An antibody Fv against a Penicillium PiggyBac-derived protein

A glutamate, the lone acidic side chain among aromatic, aliphatic, polar and basic neighbors, is the most distinctive residue of this site. It belongs to a PiggyBac transposable element-derived protein domain-containing protein from Penicillium, and the sequence shown may be a single domain of that protein. All structures and binding effects described here are computed, and none has been checked by experiment.

Target sequence: MEKKSTTDVFMSIPPEDALEIARGRKTNVYRSYPLPATVRRIWFYTTAPLQFIEYVVCISHNELESNTGAKQSTYGYNIHQVWMLKHPIYLHQAISRGILKAPPRKYCWATQSFLDSCPFYRQYPVRGPKEIVW

Starting Fv: VH: EVQLVQSGAEVKKPGSSVKVSCKASGGTFGPVLYSWVRQAPGQGLEWMGGILPSYDGTNYAQKFQGRVTITADESTSTAYMELSSLRSEDTAVYYCAREVLTVRLIDSWGQGTLVTVSS VL: NFMLTQPHSVSESPGKTVTISCTRSSGNTGYYFVYWYQQRPGSAPTTVIYRNNKRPSGVPDRFSGSIDSSSNSASLTISGLKTEDEADYYCQSEDPELDAEVFGGGTKLTVL

The predicted pose of the binder on its target:
């Protein structure tokens, strides 16, 4: 019944990694699993002790080859735009509002109703171009 | 080190408007939010609103909605706050503050601008 | 209406420790950052604590911040009190409903 996005996912991240992304010191995020090719934005749930959604990033899909002794594919996503929510969304608020059921284990799709109420391009641009990049 | 310099004190009549400037020099790289906070004589601090200059993004306290306009000129690193329909209770010191968004820290405050509203 | 409640005044002797409370009327203090500002007489405010418990560069480590979810409050603790700490102290946090920043009423610290 509730419409899901095909472009926006939630994903967990440690606070120290989120800060390094915001500062521009970390320009890629890597996972052992692929995101669907339609994903353009990752909304980061920042784990304990913060436990809130604070950053949304615009990504490009990269595929890294595991040619240096690694046996598993590593899926890379270049972060070319970072937005910081004007008001972080705490875990309890996200659950009570139906935005999240729990901290994401891998990723989960954002609802269209969330995206309509909290569009990424109305948040604070903190890294990358200031124009909207869809 | 960031320094915020505000325009000088003003005496205004009820019903008029005032526009206070806040010019920044120095600072850190990254996005910066300018906030306006006032303090009536003998009273506490009261948030009025803020602006992200390069994004034309404003946010106003509900109390001041419709009377306050916050603007900025990124090329001169200057923020402005204009308050209209002045009343005697608007007599206050008006402060600007600069916030480094990536760390959510106000790292500088202006010296304050006294606005006196009297008939 | 959302409020941050602080004691009106506190006093303590030099070298002692004082704690100033800041209680939210709604929302969970664990979910909204709390900031603390010092204002000496005749001066602009300065930040002494941001994001609950962080100190800006130049703020002595005798200033500390904490939050307590059970009482829905935040605290500023100043140890080793000095006469120069005599000032007004304001907490600040976010109104959970109005997309607005709110200051507490302020606490006058007297160092006797």
């Amino acid at each position: 019944m509730e419409k899901k996005s095909t472009t926006d996912v939630f994903m967990s991240i440690p606070p120290e990694d989120a800060l390094e992304i915001a500062r521009g010191r970390k320009t890629n995020v890597y996972r052992s699993y692929p995101l669907p090719a339609t994903v353009r934005r990752i909304w980061f749930y920042t784990t304990a002790p913060l436990q809130f959604i604070e950053y949304v990033v615009c990504i490009s899909h990269n595929e890294l080859e595991s040619n240096t002794g690694a046996k598993q594919s590593t899926y890379g996503y270049n972060i070319h735009q970072v937005w910081m929510l004007k008001h972080p969304i705490y875990l309890h608020q996200a659950i009570s509002r139906g935005i999240l059921k729990a901290p994401p284990r891998k990723y989960c799709w954002a609802t269209q109703s969330f995206l309509d109420s909290c569009p990424f391009y109305r948040q604070y641009p903190v890294r990358g171009p200031k124009e909207i990049v869809w | 080190e960031v320094q915020l310099v505000q325009s000088g004190a003003e005496v205004k009549k009820p019903g008029s408007s005032v526009k206070v400037s806040c010019k920044a020099s120095g600072g850190t790289f990254g996005p910066v939010l300018y906030s306006w906070v006032r303090q009536a004589p003998g009273q506490g601090l009261e948030w009025m609103g803020g602006i992200l200059p390069s994004y034309d993004g404003t946010n106003y306290a509900q109390k001041f909605q419709g009377r306050v306009t916050i603007t900025a000129d990124e090329s001169t690193s200057t923020a402005y706050m204009e308050l209209s329909s002045l009343r005697s209770e608007d007599t206050a010191v008006y402060y600007c503050a600069r916030e480094v968004l990536t760390v959510r820290l106000i790292d500088s405050w202006g010296q304050g601008t006294l606005v006196t509203v009297s008939s | 209406n959302f409020m941050l409640t602080q004691p009106h005044s506190v006093s303590e002797s030099p070298g002692k420790t004082v704690t100033i409370s800041c209680t939210r009327s709604s929302g969970n203090t664990g979910y909204y950052f709390v900031y603390w500002y010092q204002q000496r007489p005749g001066s602009a405010p300065t930040t002494v604590i941001y994001r609950n418990n962080k100190r800006p560069s130049g703020v002595p480590d005798r200033f500390s911040g904490s939050i307590d979810s059970s009482s829905n409050s935040a605290s500023l603790t100043i140890s080793g009190l000095k006469t120069e700490d005599e000032a007004d102290y304001y907490c600040q946090s976010e109104d959970p409903e109005l997309d607005a920043e709110v200051f507490g009423g302020g606490t006058k610290l007297t160092v006797l």

The prefixes H: and L: mark the binder's heavy and light chains, and unprefixed residues belong to the target. Numbering is sequential along each chain and follows no antibody scheme. Each candidate is made from the running best, initially the starting Fv, and compared with it.

(1) H:R104W replaces a CDR-H3 arginine that forms a salt bridge with the site's glutamate, E54, lies against M84 and P88, and hydrogen-bonds to the L85 backbone. Predicted binding is reduced, and the starting Fv remains the running best. The candidate cannot be placed reliably on the target, so its contacts are unknown. Presumably a rigid, neutral indole cannot substitute for arginine's charge and flexible reach.

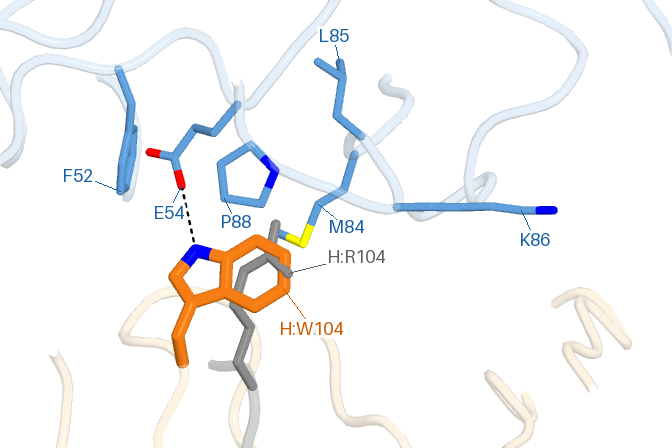
H:R104W, with the old side chain in gray, the new one in orange and target residues F52, E54, M84, L85, K86 and P88 in blue. The close-ups each come from a single predicted structure, whose polar contacts are dashed; a bond that most other predictions lack is treated as absent in the text.

(2) H:R104V puts a short, branched side chain in place of the same arginine, the partner of E54, M84, L85 and P88. This candidate is expected to be a weaker binder and is set aside. Again the modeling yields no trustworthy arrangement, but valine has no means of forming a salt bridge, which probably contributes.

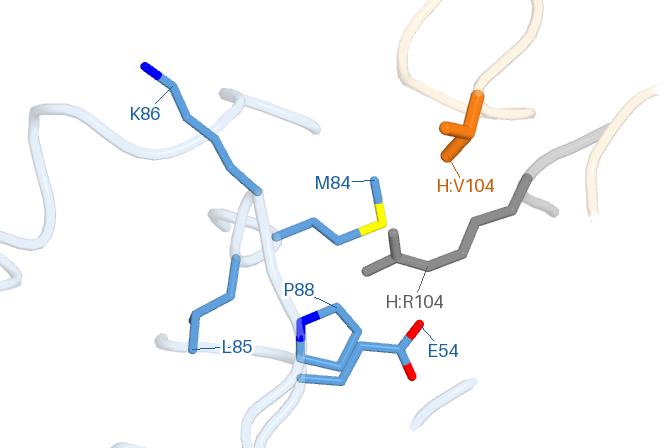
H:R104V beside target residues E54, M84, L85, K86 and P88.

(3) H:G30D adds a carboxylate in CDR-H1, where the glycine makes no lasting contact with the target. Predicted affinity rises sharply, and the candidate becomes the running best. The aspartate lies against the helical residue R23 and forms a salt bridge with it. The binder also shifts: the H:F29 backbone hydrogen-bonds to R127, H:Y55 meets V126 and bonds to the R127 backbone, and framework residue H:E74 loses its salt bridge with K130. The new charge pair is a likely source of the gain, though the repositioning may share in it.

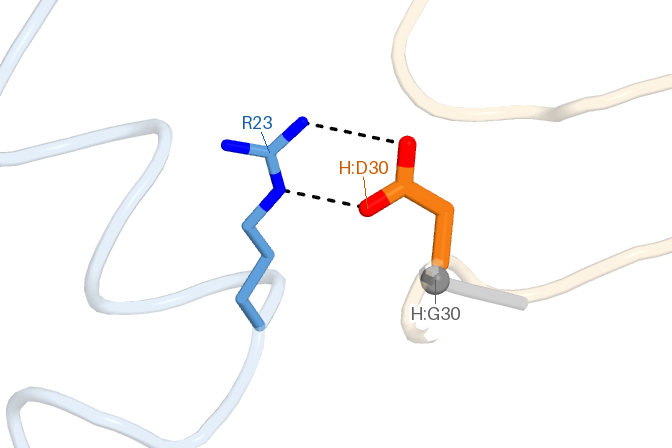
H:G30D and target residue R23, with the earlier binder superimposed on the new pose.

(4) H:T102P changes a CDR-H3 threonine that rests against L19 in a target helix. The mutation is computed to be unfavorable and is not kept. Proline touches A22 and Y55 instead, and packing appears elsewhere at V126, Y90 and F52. However, H:R104 loses its salt bridge with E54 and its contact with P88, and H:F29 loses its bond to R127. Proline's constrained backbone may bend the loop enough to displace the arginine.

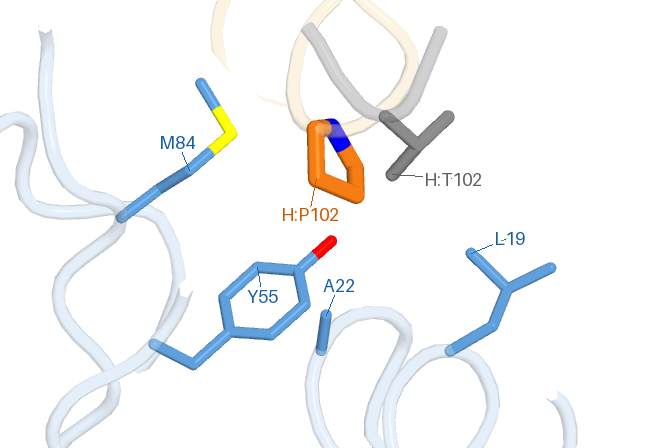
H:T102P among target residues L19, A22, Y55 and M84.

(5) H:R104H exchanges the arginine, which now bonds to the backbones of L85 and K86 while engaging E54, M84 and P88. Predicted affinity falls, so arginine stays. Histidine hydrogen-bonds to E54 and touches P88, but misses M84 and the backbone. A shorter, mostly neutral ring seems to do only part of arginine's work.

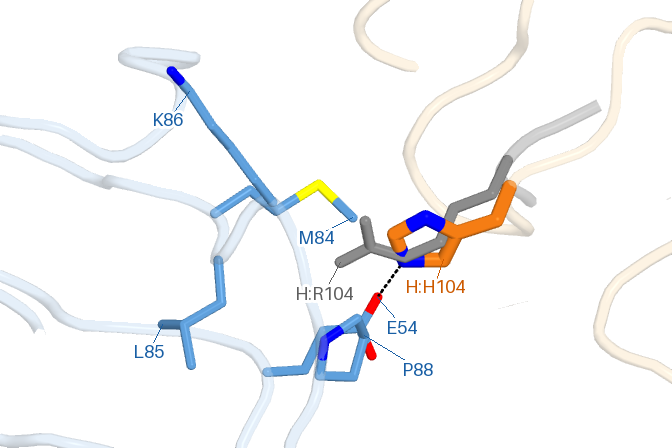
H:R104H with target residues E54, M84, L85, K86 and P88.

(6) H:T102L and L:Y32N come together, replacing the threonine beside L19 and a CDR-L1 tyrosine that leans on H87. Predicted binding is improved, and both mutations enter the running best. Leucine contacts A22 and V126, asparagine hydrogen-bonds to H87, and the H:F29 bond to R127 disappears. A larger nonpolar side chain plausibly suits the surface formed by this helix and strand, but neither mutation can be credited alone.

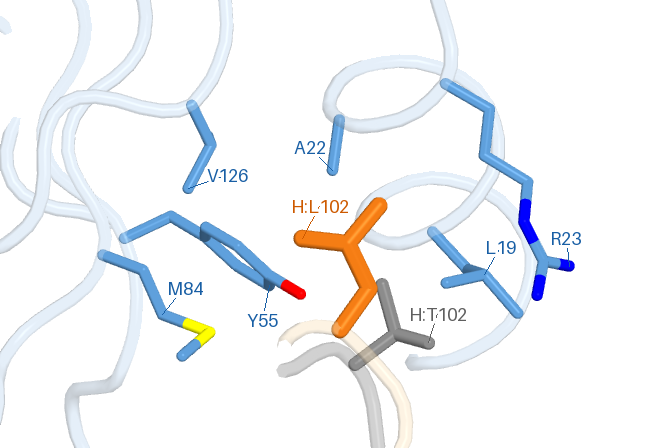
H:T102L amid target residues L19, A22, R23, Y55, M84 and V126.

(7) H:L102P substitutes proline for the leucine lying against A22 and V126. The result is a large predicted loss, and leucine is retained. Proline again meets A22 and Y55. H:R104 gives up its E54 salt bridge and its L85 bond, while L:R51 pairs with E54 and H:D30 switches from R23 to R127. As in candidate 4, proline appears to distort CDR-H3, and the substitute salt bridges do not seem to compensate.

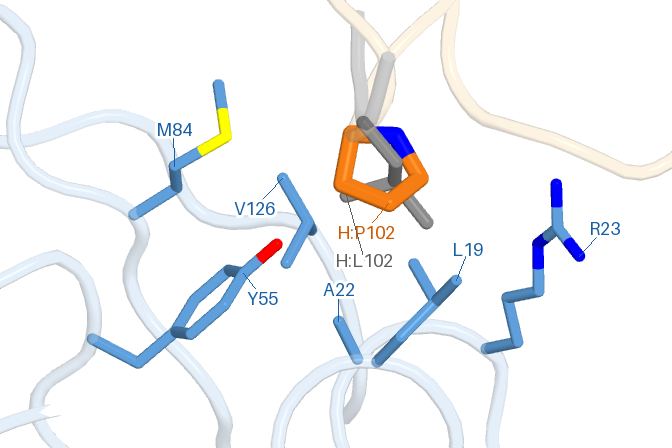
H:L102P with target residues L19, A22, R23, Y55, M84 and V126.

(8) H:S54D places an acid in CDR-H2, where the serine hydrogen-bonds through its backbone to K130 in a target loop. Predicted binding is essentially unchanged, and the running best keeps serine. Aspartate preserves the backbone bond but forms no salt bridge with the lysine. A main-chain contact probably depends little on the side chain attached.

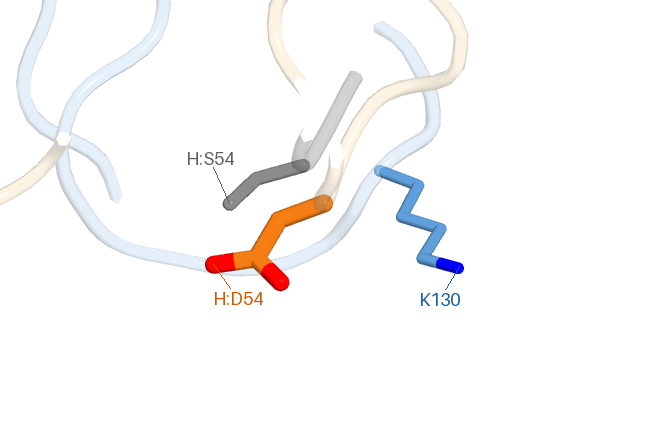
H:S54D next to target residue K130.

(9) H:L101T and L:G30P alter a CDR-H3 leucine nestled against M84 and Y124 and a CDR-L1 glycine that grazes Y90. The candidate is expected to be a much weaker binder, and neither mutation is carried forward. Threonine retains only M84, and proline has no stable partner. L:F33 gains Y90, while L:N32 loses its bond to H87. Reduced hydrophobic cover over Y124 is a reasonable explanation, but a stiffened CDR-L1 could also be responsible.

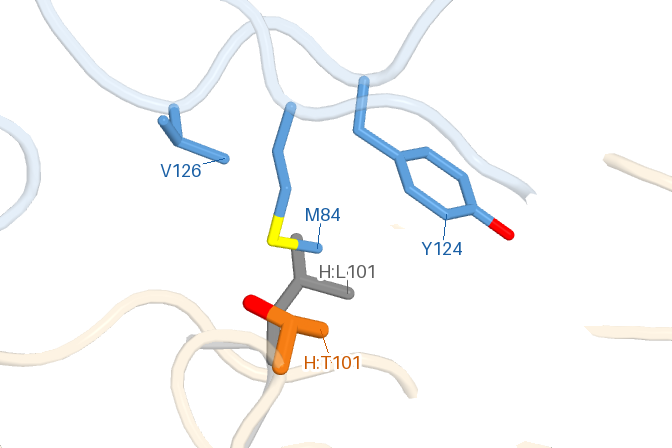
H:L101T near target residues M84, Y124 and V126.

(10) H:S54G removes the side chain of the serine whose backbone bonds to K130. The mutation is computed to be about neutral, and serine remains. Glycine only brushes K130, which suggests that neither the hydroxyl nor the backbone bond contributes much here.

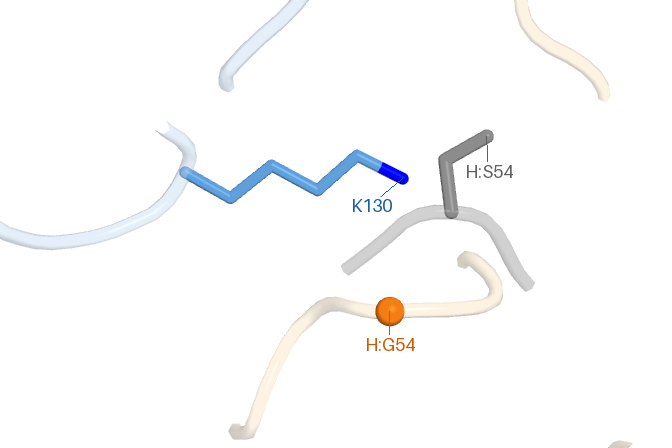
H:S54G alongside target residue K130.

(11) H:R104E reverses the charge of the arginine that pairs with E54, touches M84 and P88, and bonds to the L85 and K86 backbones. Predicted affinity falls steeply, and the running best stands. Glutamate still touches M84 but brings its negative charge close to E54. The light chain loses the L:D99 salt bridge with K86, the L:N32 bond to H87 and the L:F33 contact with P88, although H:L102 gains R23 and L:Y31 gains Y90. Repulsion in place of attraction likely explains the size of the loss.

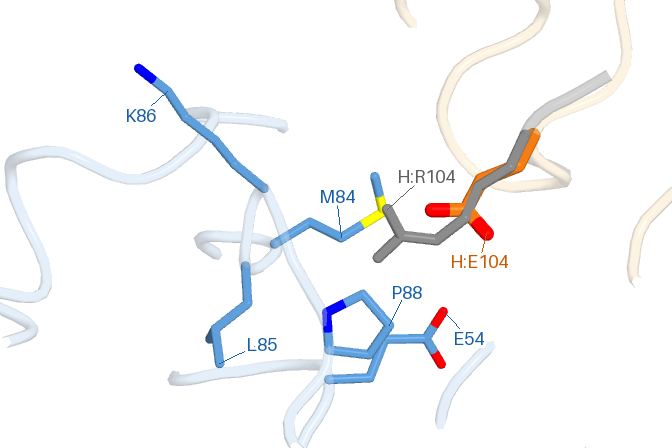
H:R104E shown with target residues E54, M84, L85, K86 and P88.

(12) L:E94D shortens a CDR-L3 glutamate that sits against H87 in a target loop. There is a predicted gain, and this candidate becomes the running best. Aspartate touches the same histidine, and L:N32 loses its hydrogen bond to it. The shorter acid may fit more comfortably, but the contacts do not explain the improvement.

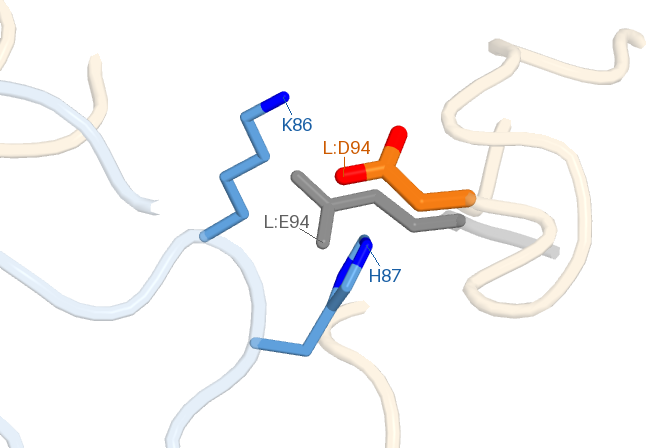
L:E94D beside target residues K86 and H87.

(13) H:L33I moves the branch point of a CDR-H1 leucine that only just reaches Y124. Predicted affinity stays about level, so leucine is kept. Isoleucine makes fuller contact with Y124, and the L:N32 bond to H87 returns. These additions apparently bring little net benefit.

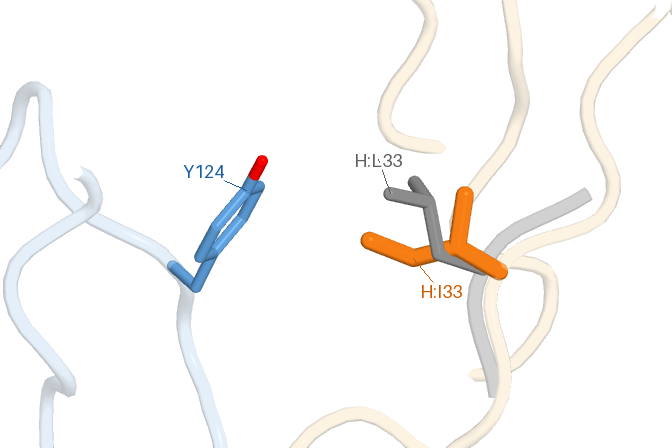
H:L33I with target residue Y124.

(14) H:L102Q introduces an amide in place of the leucine, which in the current running best contacts L19, A22, Y55 and V126. The mutation is computed to be strongly unfavorable and is dropped. Glutamine touches V126 and hydrogen-bonds to its backbone but leaves the other partners, and H:D30 loses its salt bridge with R23. The polar bond is probably poor compensation for the lost nonpolar packing and charge pair.

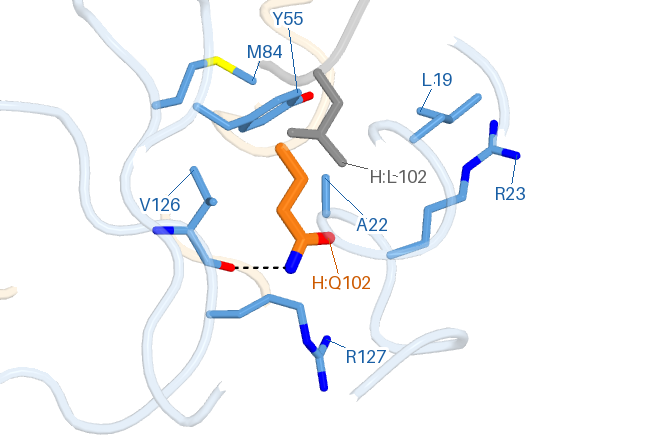
H:L102Q among target residues L19, A22, R23, Y55, M84, V126 and R127.

Candidate 12 ranks highest in the series. It carries H:G30D, H:T102L, L:Y32N and L:E94D, has a confidently modeled interface, and is expected to be a much stronger binder than the starting Fv.

Final Fv: VH: EVQLVQSGAEVKKPGSSVKVSCKASGGTFDPVLYSWVRQAPGQGLEWMGGILPSYDGTNYAQKFQGRVTITADESTSTAYMELSSLRSEDTAVYYCAREVLLVRLIDSWGQGTLVTVSS VL: NFMLTQPHSVSESPGKTVTISCTRSSGNTGYNFVYWYQQRPGSAPTTVIYRNNKRPSGVPDRFSGSIDSSSNSASLTISGLKTEDEADYYCQSDDPELDAEVFGGGTKLTVL

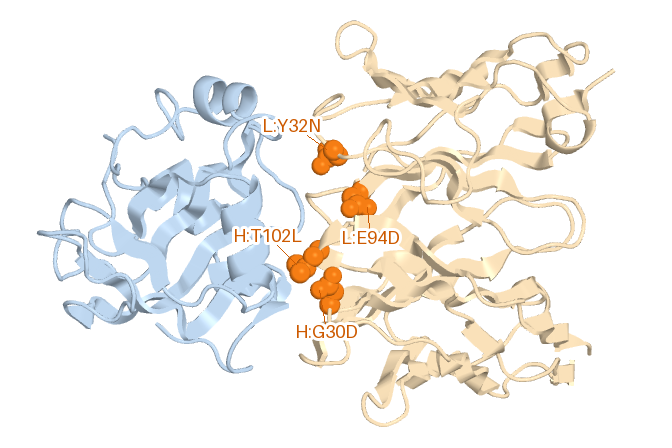
The whole final complex, with the target in pale blue, the binder in pale orange and the side chains that differ from the start as orange spheres.

The predictions favor a binder that combines complementary charges with a nonpolar center. At H:104 they favor arginine, long enough to pair with E54 while bonding to the L85 and K86 backbones, and at H:30 an aspartate facing R23. Leucine suits H:102, against L19, A22, Y55 and V126. Leucine also appears to suit H:101, over M84 and Y124, although that evidence comes from a paired mutation. On the light chain, aspartate is preferred to glutamate at L:94 beside H87, while the separate value of L:N32 is unresolved. H:54 and H:33 tolerate the substitutions tried. The predictions argue against proline or glutamine at H:102 and against every tested replacement of H:R104, above all an acid next to E54.